Mutations in a minibinder against a bacterial anti-sigma factor antagonist

The binder covered a largely helical surface of a bacterial anti-sigma factor antagonist. Leucine, valine, isoleucine and phenylalanine side chains made much of this patch hydrophobic, while its polar groups included arginine, lysine, threonine, serine and aspartate. All structures and outcomes were computed rather than measured, with the effect of each mutation deduced from how a predictive model rated the interface.

Target sequence: MNLKIETKNDILIIFVREERLDAHNSGDLKTKMQELFTSGTKNILVDLNEVRFIDSSGLGALVSGFKNAISHQGSLKLASLQPQVKSMFELTRLHRVFEIFGSTAEAVENF

Starting binder sequence: QSEIEKRFEKLQKKFDKLADALDEFADDPNGVNFDEYKDVFDGEEFEKLISLASSGSPVEILLFIAEINLEALAELEKLEAELQ

The 84-residue binder met the target through helices 1 and 4. On helix 1, Phe15 lay against target Leu91 and Thr92, while Ala19, Leu22, Asp23, Ala26 and Asp27 faced target Arg93 and Arg96. Helix 4 presented Val59, Leu63 and Leu70 to the hydrophobic patch, formed a salt bridge from Glu67 to target Lys67, and reached target Ser56 with Leu73 and Glu77. Each mutant was made from, and compared with, the best design so far, termed the reference.

The first mutant, E24K, reversed the charge of a helix 1 residue that had no consistent contact with the target. It ranked about level with the reference for predicted binding and was not kept. Lys24 also stayed clear of the target, which probably explains why its charge mattered little despite its place next to binder Asp23.

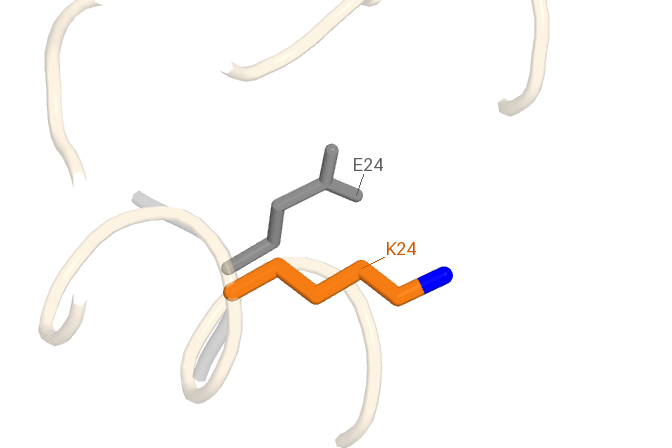
The E24K site, with no target residue near enough to draw; close-ups show the old side chain in gray, the new one in orange and target residues in blue. In every panel, a dashed line is a polar contact in that particular model; the description keeps to bonds found in a majority of the models.

The next mutant combined L22Y, D23Y and N69G. Binder Leu22 had rested against target Arg93 and Arg96, Asp23 had formed salt bridges with both, and Asn69 had made a hydrogen bond to the backbone of target Thr92. The model expected binding to fall sharply, and the mutations were dropped. Tyr22 and Tyr23 both touched target Arg93 and hydrogen-bonded to the backbones of Thr92 and Leu91, respectively, while Gly69 made no lasting contact. Some contacts appeared elsewhere, but binder Phe15 and Ala19 lost theirs. The bulky, neutral rings may have displaced helix 1 while removing charge pairing, although no mutation could be blamed individually.

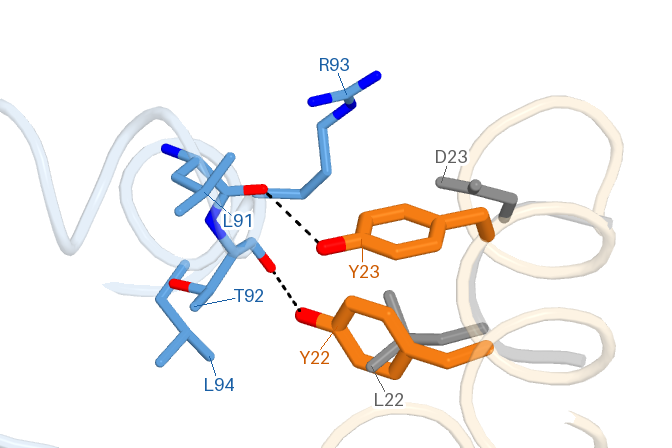
L22Y and D23Y beside target Leu91, Thr92, Arg93 and Leu94, with the old binder superimposed on the new pose.

L63W enlarged a helix 4 leucine that lay against target Phe66 and Lys67. This mutant was predicted to bind far less strongly than the reference and was discarded. Trp63 still touched Lys67 but no longer Phe66, and binder Glu67 lost its close packing against Lys67. The indole ring was probably too large for the space that leucine had occupied.

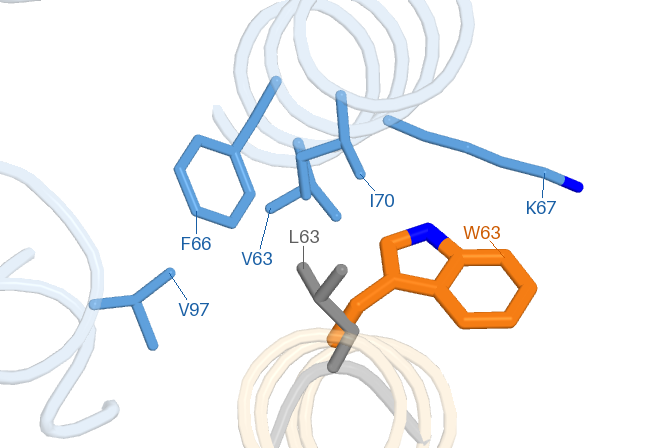
L63W among target Val63, Phe66, Lys67, Ile70 and Val97.

A19T placed a small, branched, hydroxyl-bearing side chain on helix 1, where alanine had touched target Arg93. Set against the reference, it ranked about equally for predicted binding, so the starting design stood. Thr19 retained the contact with Arg93, while binder Leu22 lost its contact with target Arg96. The site appeared to accept the extra bulk without profiting from it.

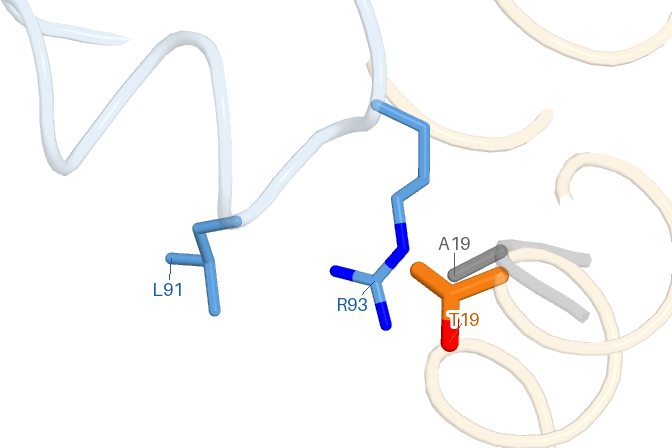
A19T with target Leu91 and Arg93.

A26I altered another helix 1 alanine, this one in contact with target Arg96. Binding was expected to rise, and the mutant became the reference. Ile26 remained against Arg96, where its larger hydrocarbon surface may have covered the aliphatic part of the arginine more fully. On helix 4, Leu62 now reached target Val97 and Leu70 reached target Thr92, so a small resettling of the binder may also have helped. The gain came even though binder Leu22 parted from Arg96 and Asn69 lost its hydrogen bond to Thr92.

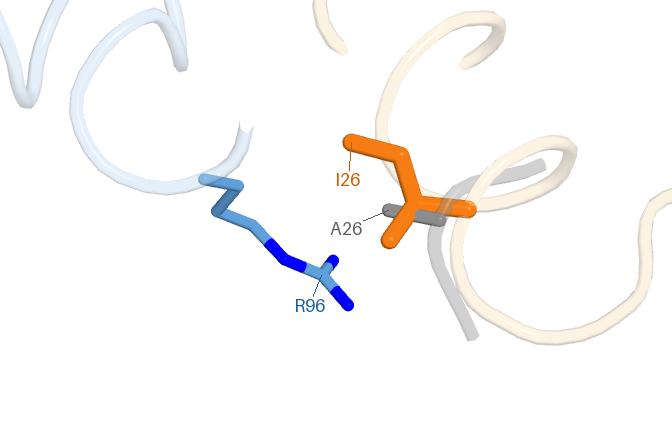
A26I next to target Arg96.

A19T, F41L and N69I were then introduced together. Binder Ala19 had touched target Arg93, Phe41 sat in a loop off the interface, and Asn69 by now only grazed target Thr92. The mutant was predicted to bind more strongly than the reference and replaced it, carrying all three mutations forward with A26I. Thr19 contacted both Thr92 and Arg93, Ile69 settled against Thr92, and Leu41 stayed off the target. Closer packing around the methyl-bearing Thr92 was a plausible cause, particularly as the asparagine had no hydrogen bond to the target left to lose. A19T had been neutral alone, but in a different background, so the gain could not be assigned to one mutation.

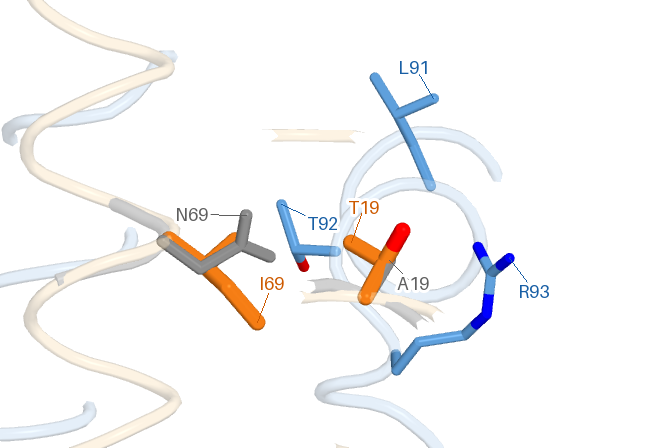
A19T and N69I with target Leu91, Thr92 and Arg93.

I69F exchanged the new isoleucine, which lay against target Thr92, for an aromatic residue. It ranked far below the reference for predicted binding, and Ile69 was retained. Phe69 still touched Thr92, but binder Phe15 lost target Leu91, and Thr19 lost both Thr92 and Arg93. The ring on helix 4 thus seemed to keep its own contact while crowding part of helix 1 away from the target.

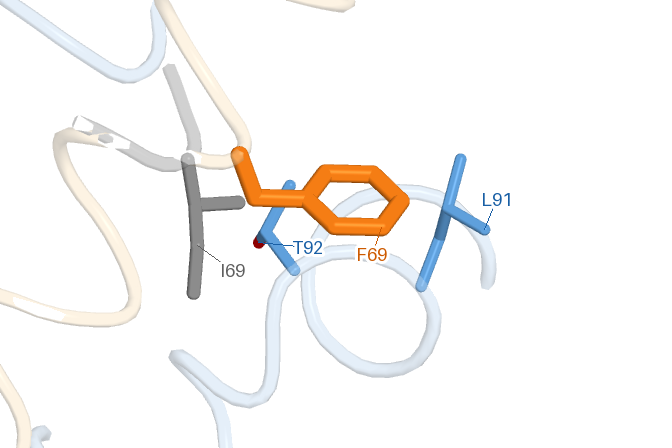
I69F beside target Leu91 and Thr92.

L63I changed the branching, but not the size, of the binder residue facing target Phe66 and Lys67. The model expected binding to hold, and the reference was unchanged. Ile63 kept both partners, binder Val59 gained contact with Phe66, and Asp23 gained a backbone hydrogen bond with target Arg96. Taken with L63W, this suggested that a medium-sized aliphatic side chain suited the site and that its exact shape mattered less.

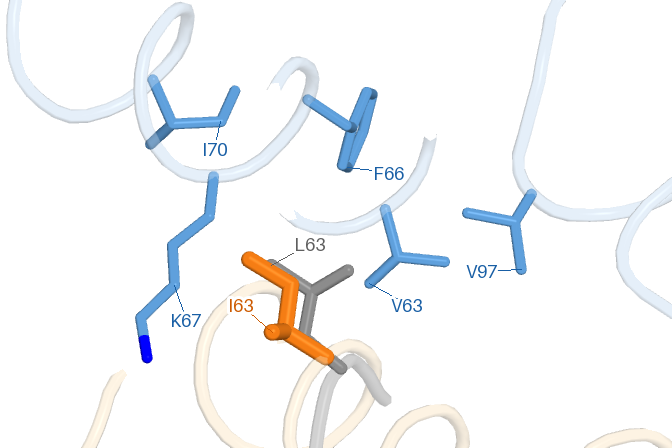
L63I among target Val63, Phe66, Lys67, Ile70 and Val97.

A74G, L76I and E82M all fell in the later part of helix 4, where Ala74 brushed target Ser56 and the other residues had no regular partner on the target. The mutant was modelled as binding about as strongly as the reference and was not adopted. Gly74 remained in marginal contact with Ser56, and neither Ile76 nor Met82 joined the interface, consistent with these positions being peripheral.

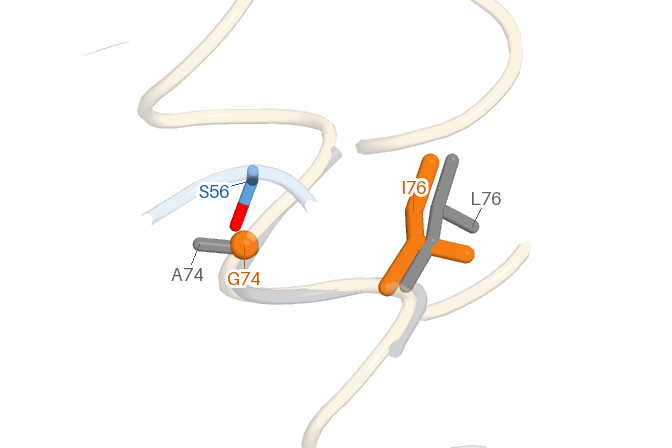
A74G and L76I with target Ser56.

L70V shortened a helix 4 leucine that contacted target Leu59, Val63, Thr92 and Leu94. In predicted binding it ranked alongside the reference, which stayed in place. Val70 kept only Leu59 of those partners but picked up target Ser56, and binder Leu22 gained target Val97. The new contacts may have offset the losses, although the contacts alone did not clearly explain why so central a residue could be trimmed.

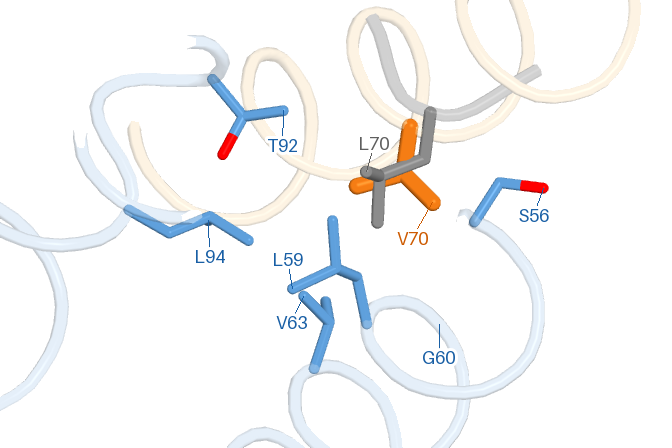
L70V with target Ser56, Leu59, Gly60, Val63, Thr92 and Leu94.

Q1S replaced the binder's N-terminal glutamine, which lay outside the interface. Binding was expected to stay about the same, and the mutation was set aside. Ser1 likewise found no partner, as would be expected for a polar exchange at a chain end away from the target.

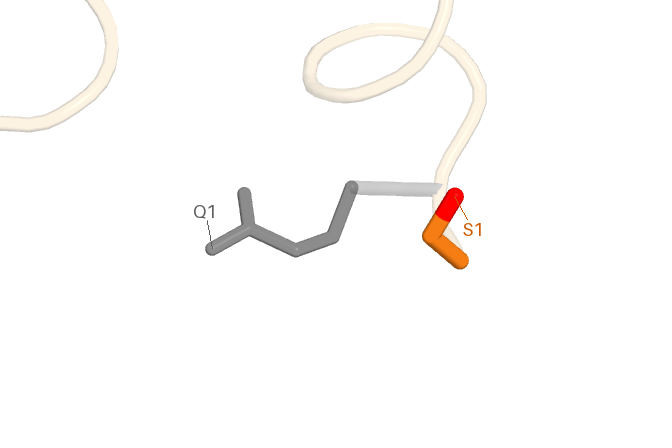
Q1S, with the old binder superimposed on the new pose and no target residue near enough to draw.

F64Y added a hydroxyl to a helix 4 ring that had no stable contact with the target. The mutant was predicted to bind about as well as the reference and was not retained. Tyr64 did not engage the target either, presumably because the turn of the helix directed it away from the surface that neighbouring Leu63 touched.

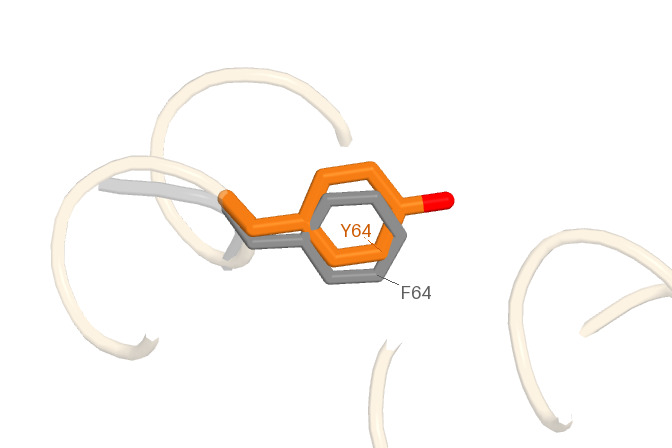
The F64Y site, with no target residue within drawing distance.

A74G was next made alone, removing the methyl group of a residue that only skimmed target Ser56. Compared with the reference, it ranked about equally for modelled binding, and alanine was kept. Gly74 touched Ser56 just as lightly, suggesting that the methyl contributed little. Glycine generally destabilizes helices, but no such cost was evident in this comparison.

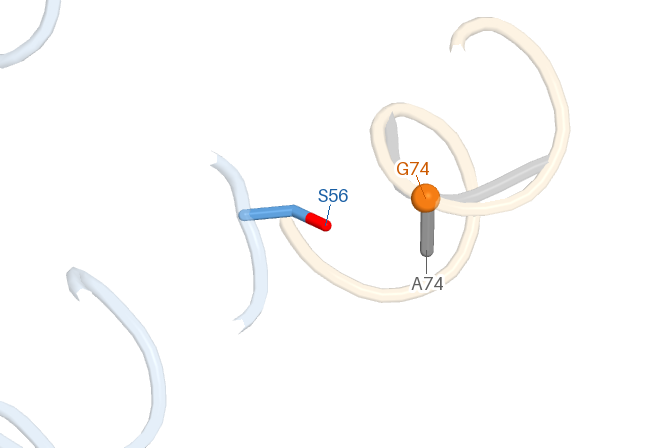
A74G beside target Ser56.

S2N, F46Y and L63I were combined in the following mutant. Ser2 on helix 1 and Phe46 on helix 3 were off the interface, whereas Leu63 lay against target Phe66 and Lys67. The model anticipated little change in binding, and the reference stood. Asn2 and Tyr46 remained uninvolved, while Ile63 preserved the leucine's contacts and binder Val59 again reached Phe66. This supported the inference that leucine and isoleucine were interchangeable here.

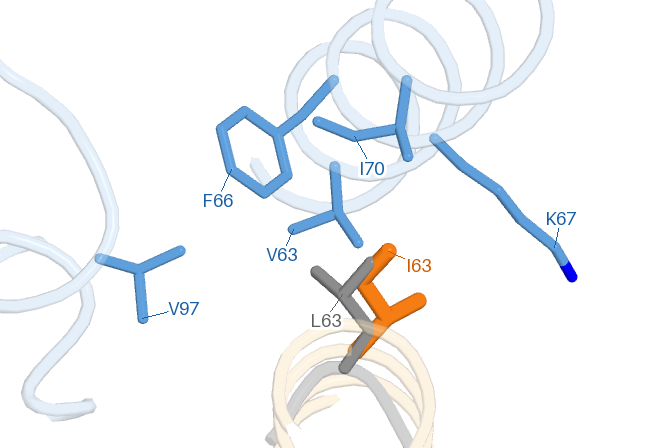
L63I in the combined mutant, with target Val63, Phe66, Lys67, Ile70 and Val97.

L76I, now on its own, altered a helix 4 residue with no persistent target contact. Its computed binding was about as strong as that of the reference, and it was not carried forward. Ile76 also stayed out of the interface, so this conservative exchange probably left the binding face as it was.

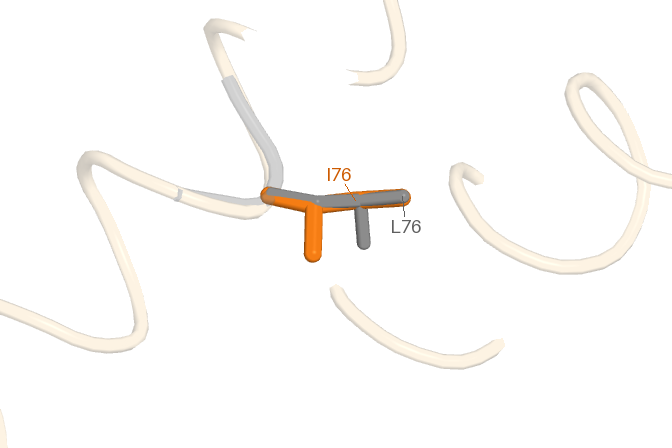
The L76I site, with no target residue close enough to show.

D42T removed a negative charge from a binder loop residue that did not engage the target. The mutant ranked on a par with the reference for predicted binding and was not kept. Thr42 formed no regular contact, and the aspartate had probably been too far from the target's basic side chains to matter.

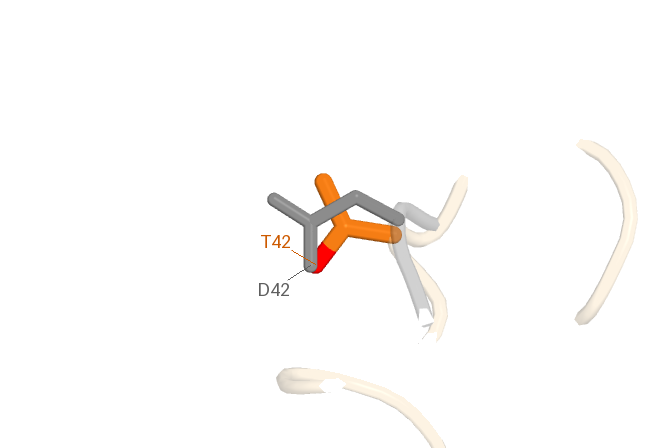
The D42T site, with no target residue near enough to appear.

N30S, A66M and A74G were made together. Binder Asn30 lay in a loop clear of the target, while Ala66 and Ala74 on helix 4 made only glancing contact with target Leu94 and Ser56, respectively. Binding was expected to hold steady, leaving the reference unchanged. Met66 extended to target Val63, Leu94 and Val97, and binder Asp23 gained a backbone hydrogen bond with target Arg96, whereas Ser30 and Gly74 added nothing. The flexible methionine appeared to fit the hydrophobic patch, but the contacts did not explain why it brought no gain.

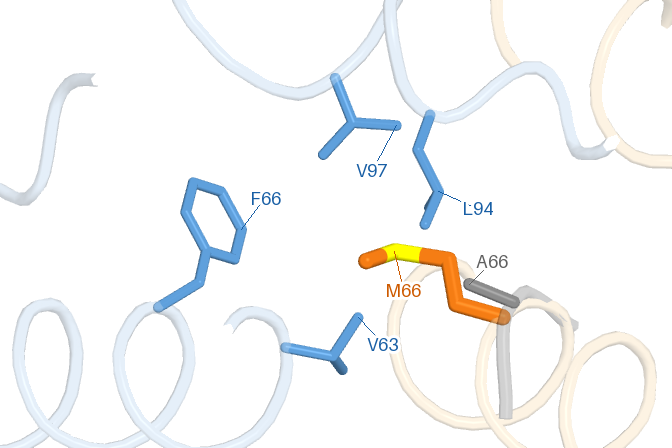
A66M among target Val63, Phe66, Leu94 and Val97.

I26Y, I69L and E77T each altered an interface residue. Binder Ile26 had rested on target Arg96 and Ile69 on target Thr92, while Glu77 had hydrogen-bonded to the side chain and backbone of target Ser56, close to the like-charged Asp55. The mutant was predicted to bind less strongly than the reference and was rejected. Tyr26 stayed against Arg96, but binder Asp27 lost its salt bridge to that residue. Leu69 contacted target Arg93 instead of Thr92, which also parted from binder Phe15 and Thr19, and Thr77 no longer reached the target. These losses probably outweighed any relief of repulsion from Asp55, although the share of each mutation was unresolved.

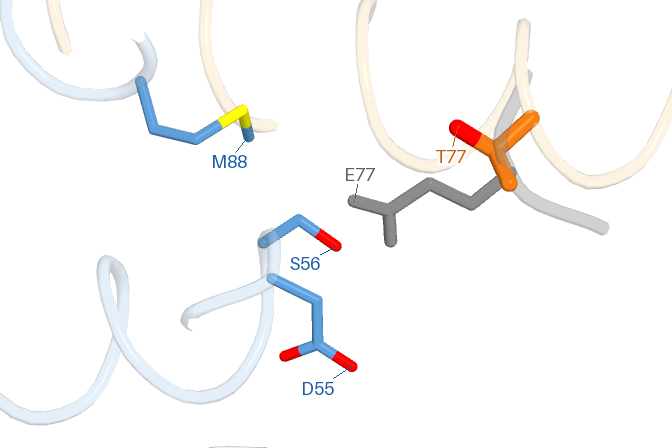
E77T with target Asp55, Ser56 and Met88.

The best design overall carried A19T, A26I, F41L and N69I. It ranked above the starting design for predicted binding, and its interface was modelled with confidence.

Final binder sequence: QSEIEKRFEKLQKKFDKLTDALDEFIDDPNGVNFDEYKDVLDGEEFEKLISLASSGSPVEILLFIAEIILEALAELEKLEAELQ

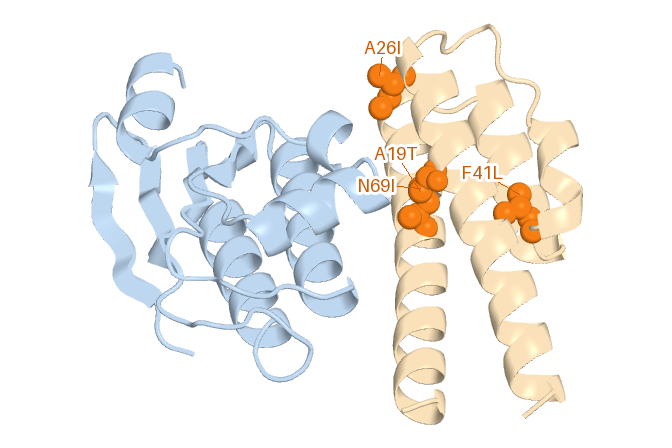
The whole final complex, with the target in pale blue, the binder in pale orange and the side chains that differ from the start as orange spheres.

Taken together, the predictions favored a helix 1 that met the target's arginines with both charge and hydrophobic surface. Acidic side chains at binder positions 23 and 27 supplied the salt bridges, with Leu22 against target Arg93 and isoleucine preferred to alanine at position 26 against Arg96. A26I was the only mutation predicted to help on its own. Around target Thr92, the favored arrangement was Phe15 with the compact, branched Thr19 and Ile69, although the latter pair improved the design only as part of a group that included F41L.

On helix 4, the predictions favored leucine or isoleucine at position 63 against target Phe66 and Lys67, and accepted leucine or valine at position 70. The best design also retained hydrophobic Val59, Leu62 and Leu73, with Glu67 paired to target Lys67 and Glu77 hydrogen-bonded to target Ser56, though none of these was varied alone. The clearest changes to avoid were tryptophan at position 63 and phenylalanine at position 69. Combinations that put tyrosine against the arginines while removing Asp23 or Glu77 and altering position 69 were also disfavored, whereas changes confined to positions off the binding face made little predicted difference.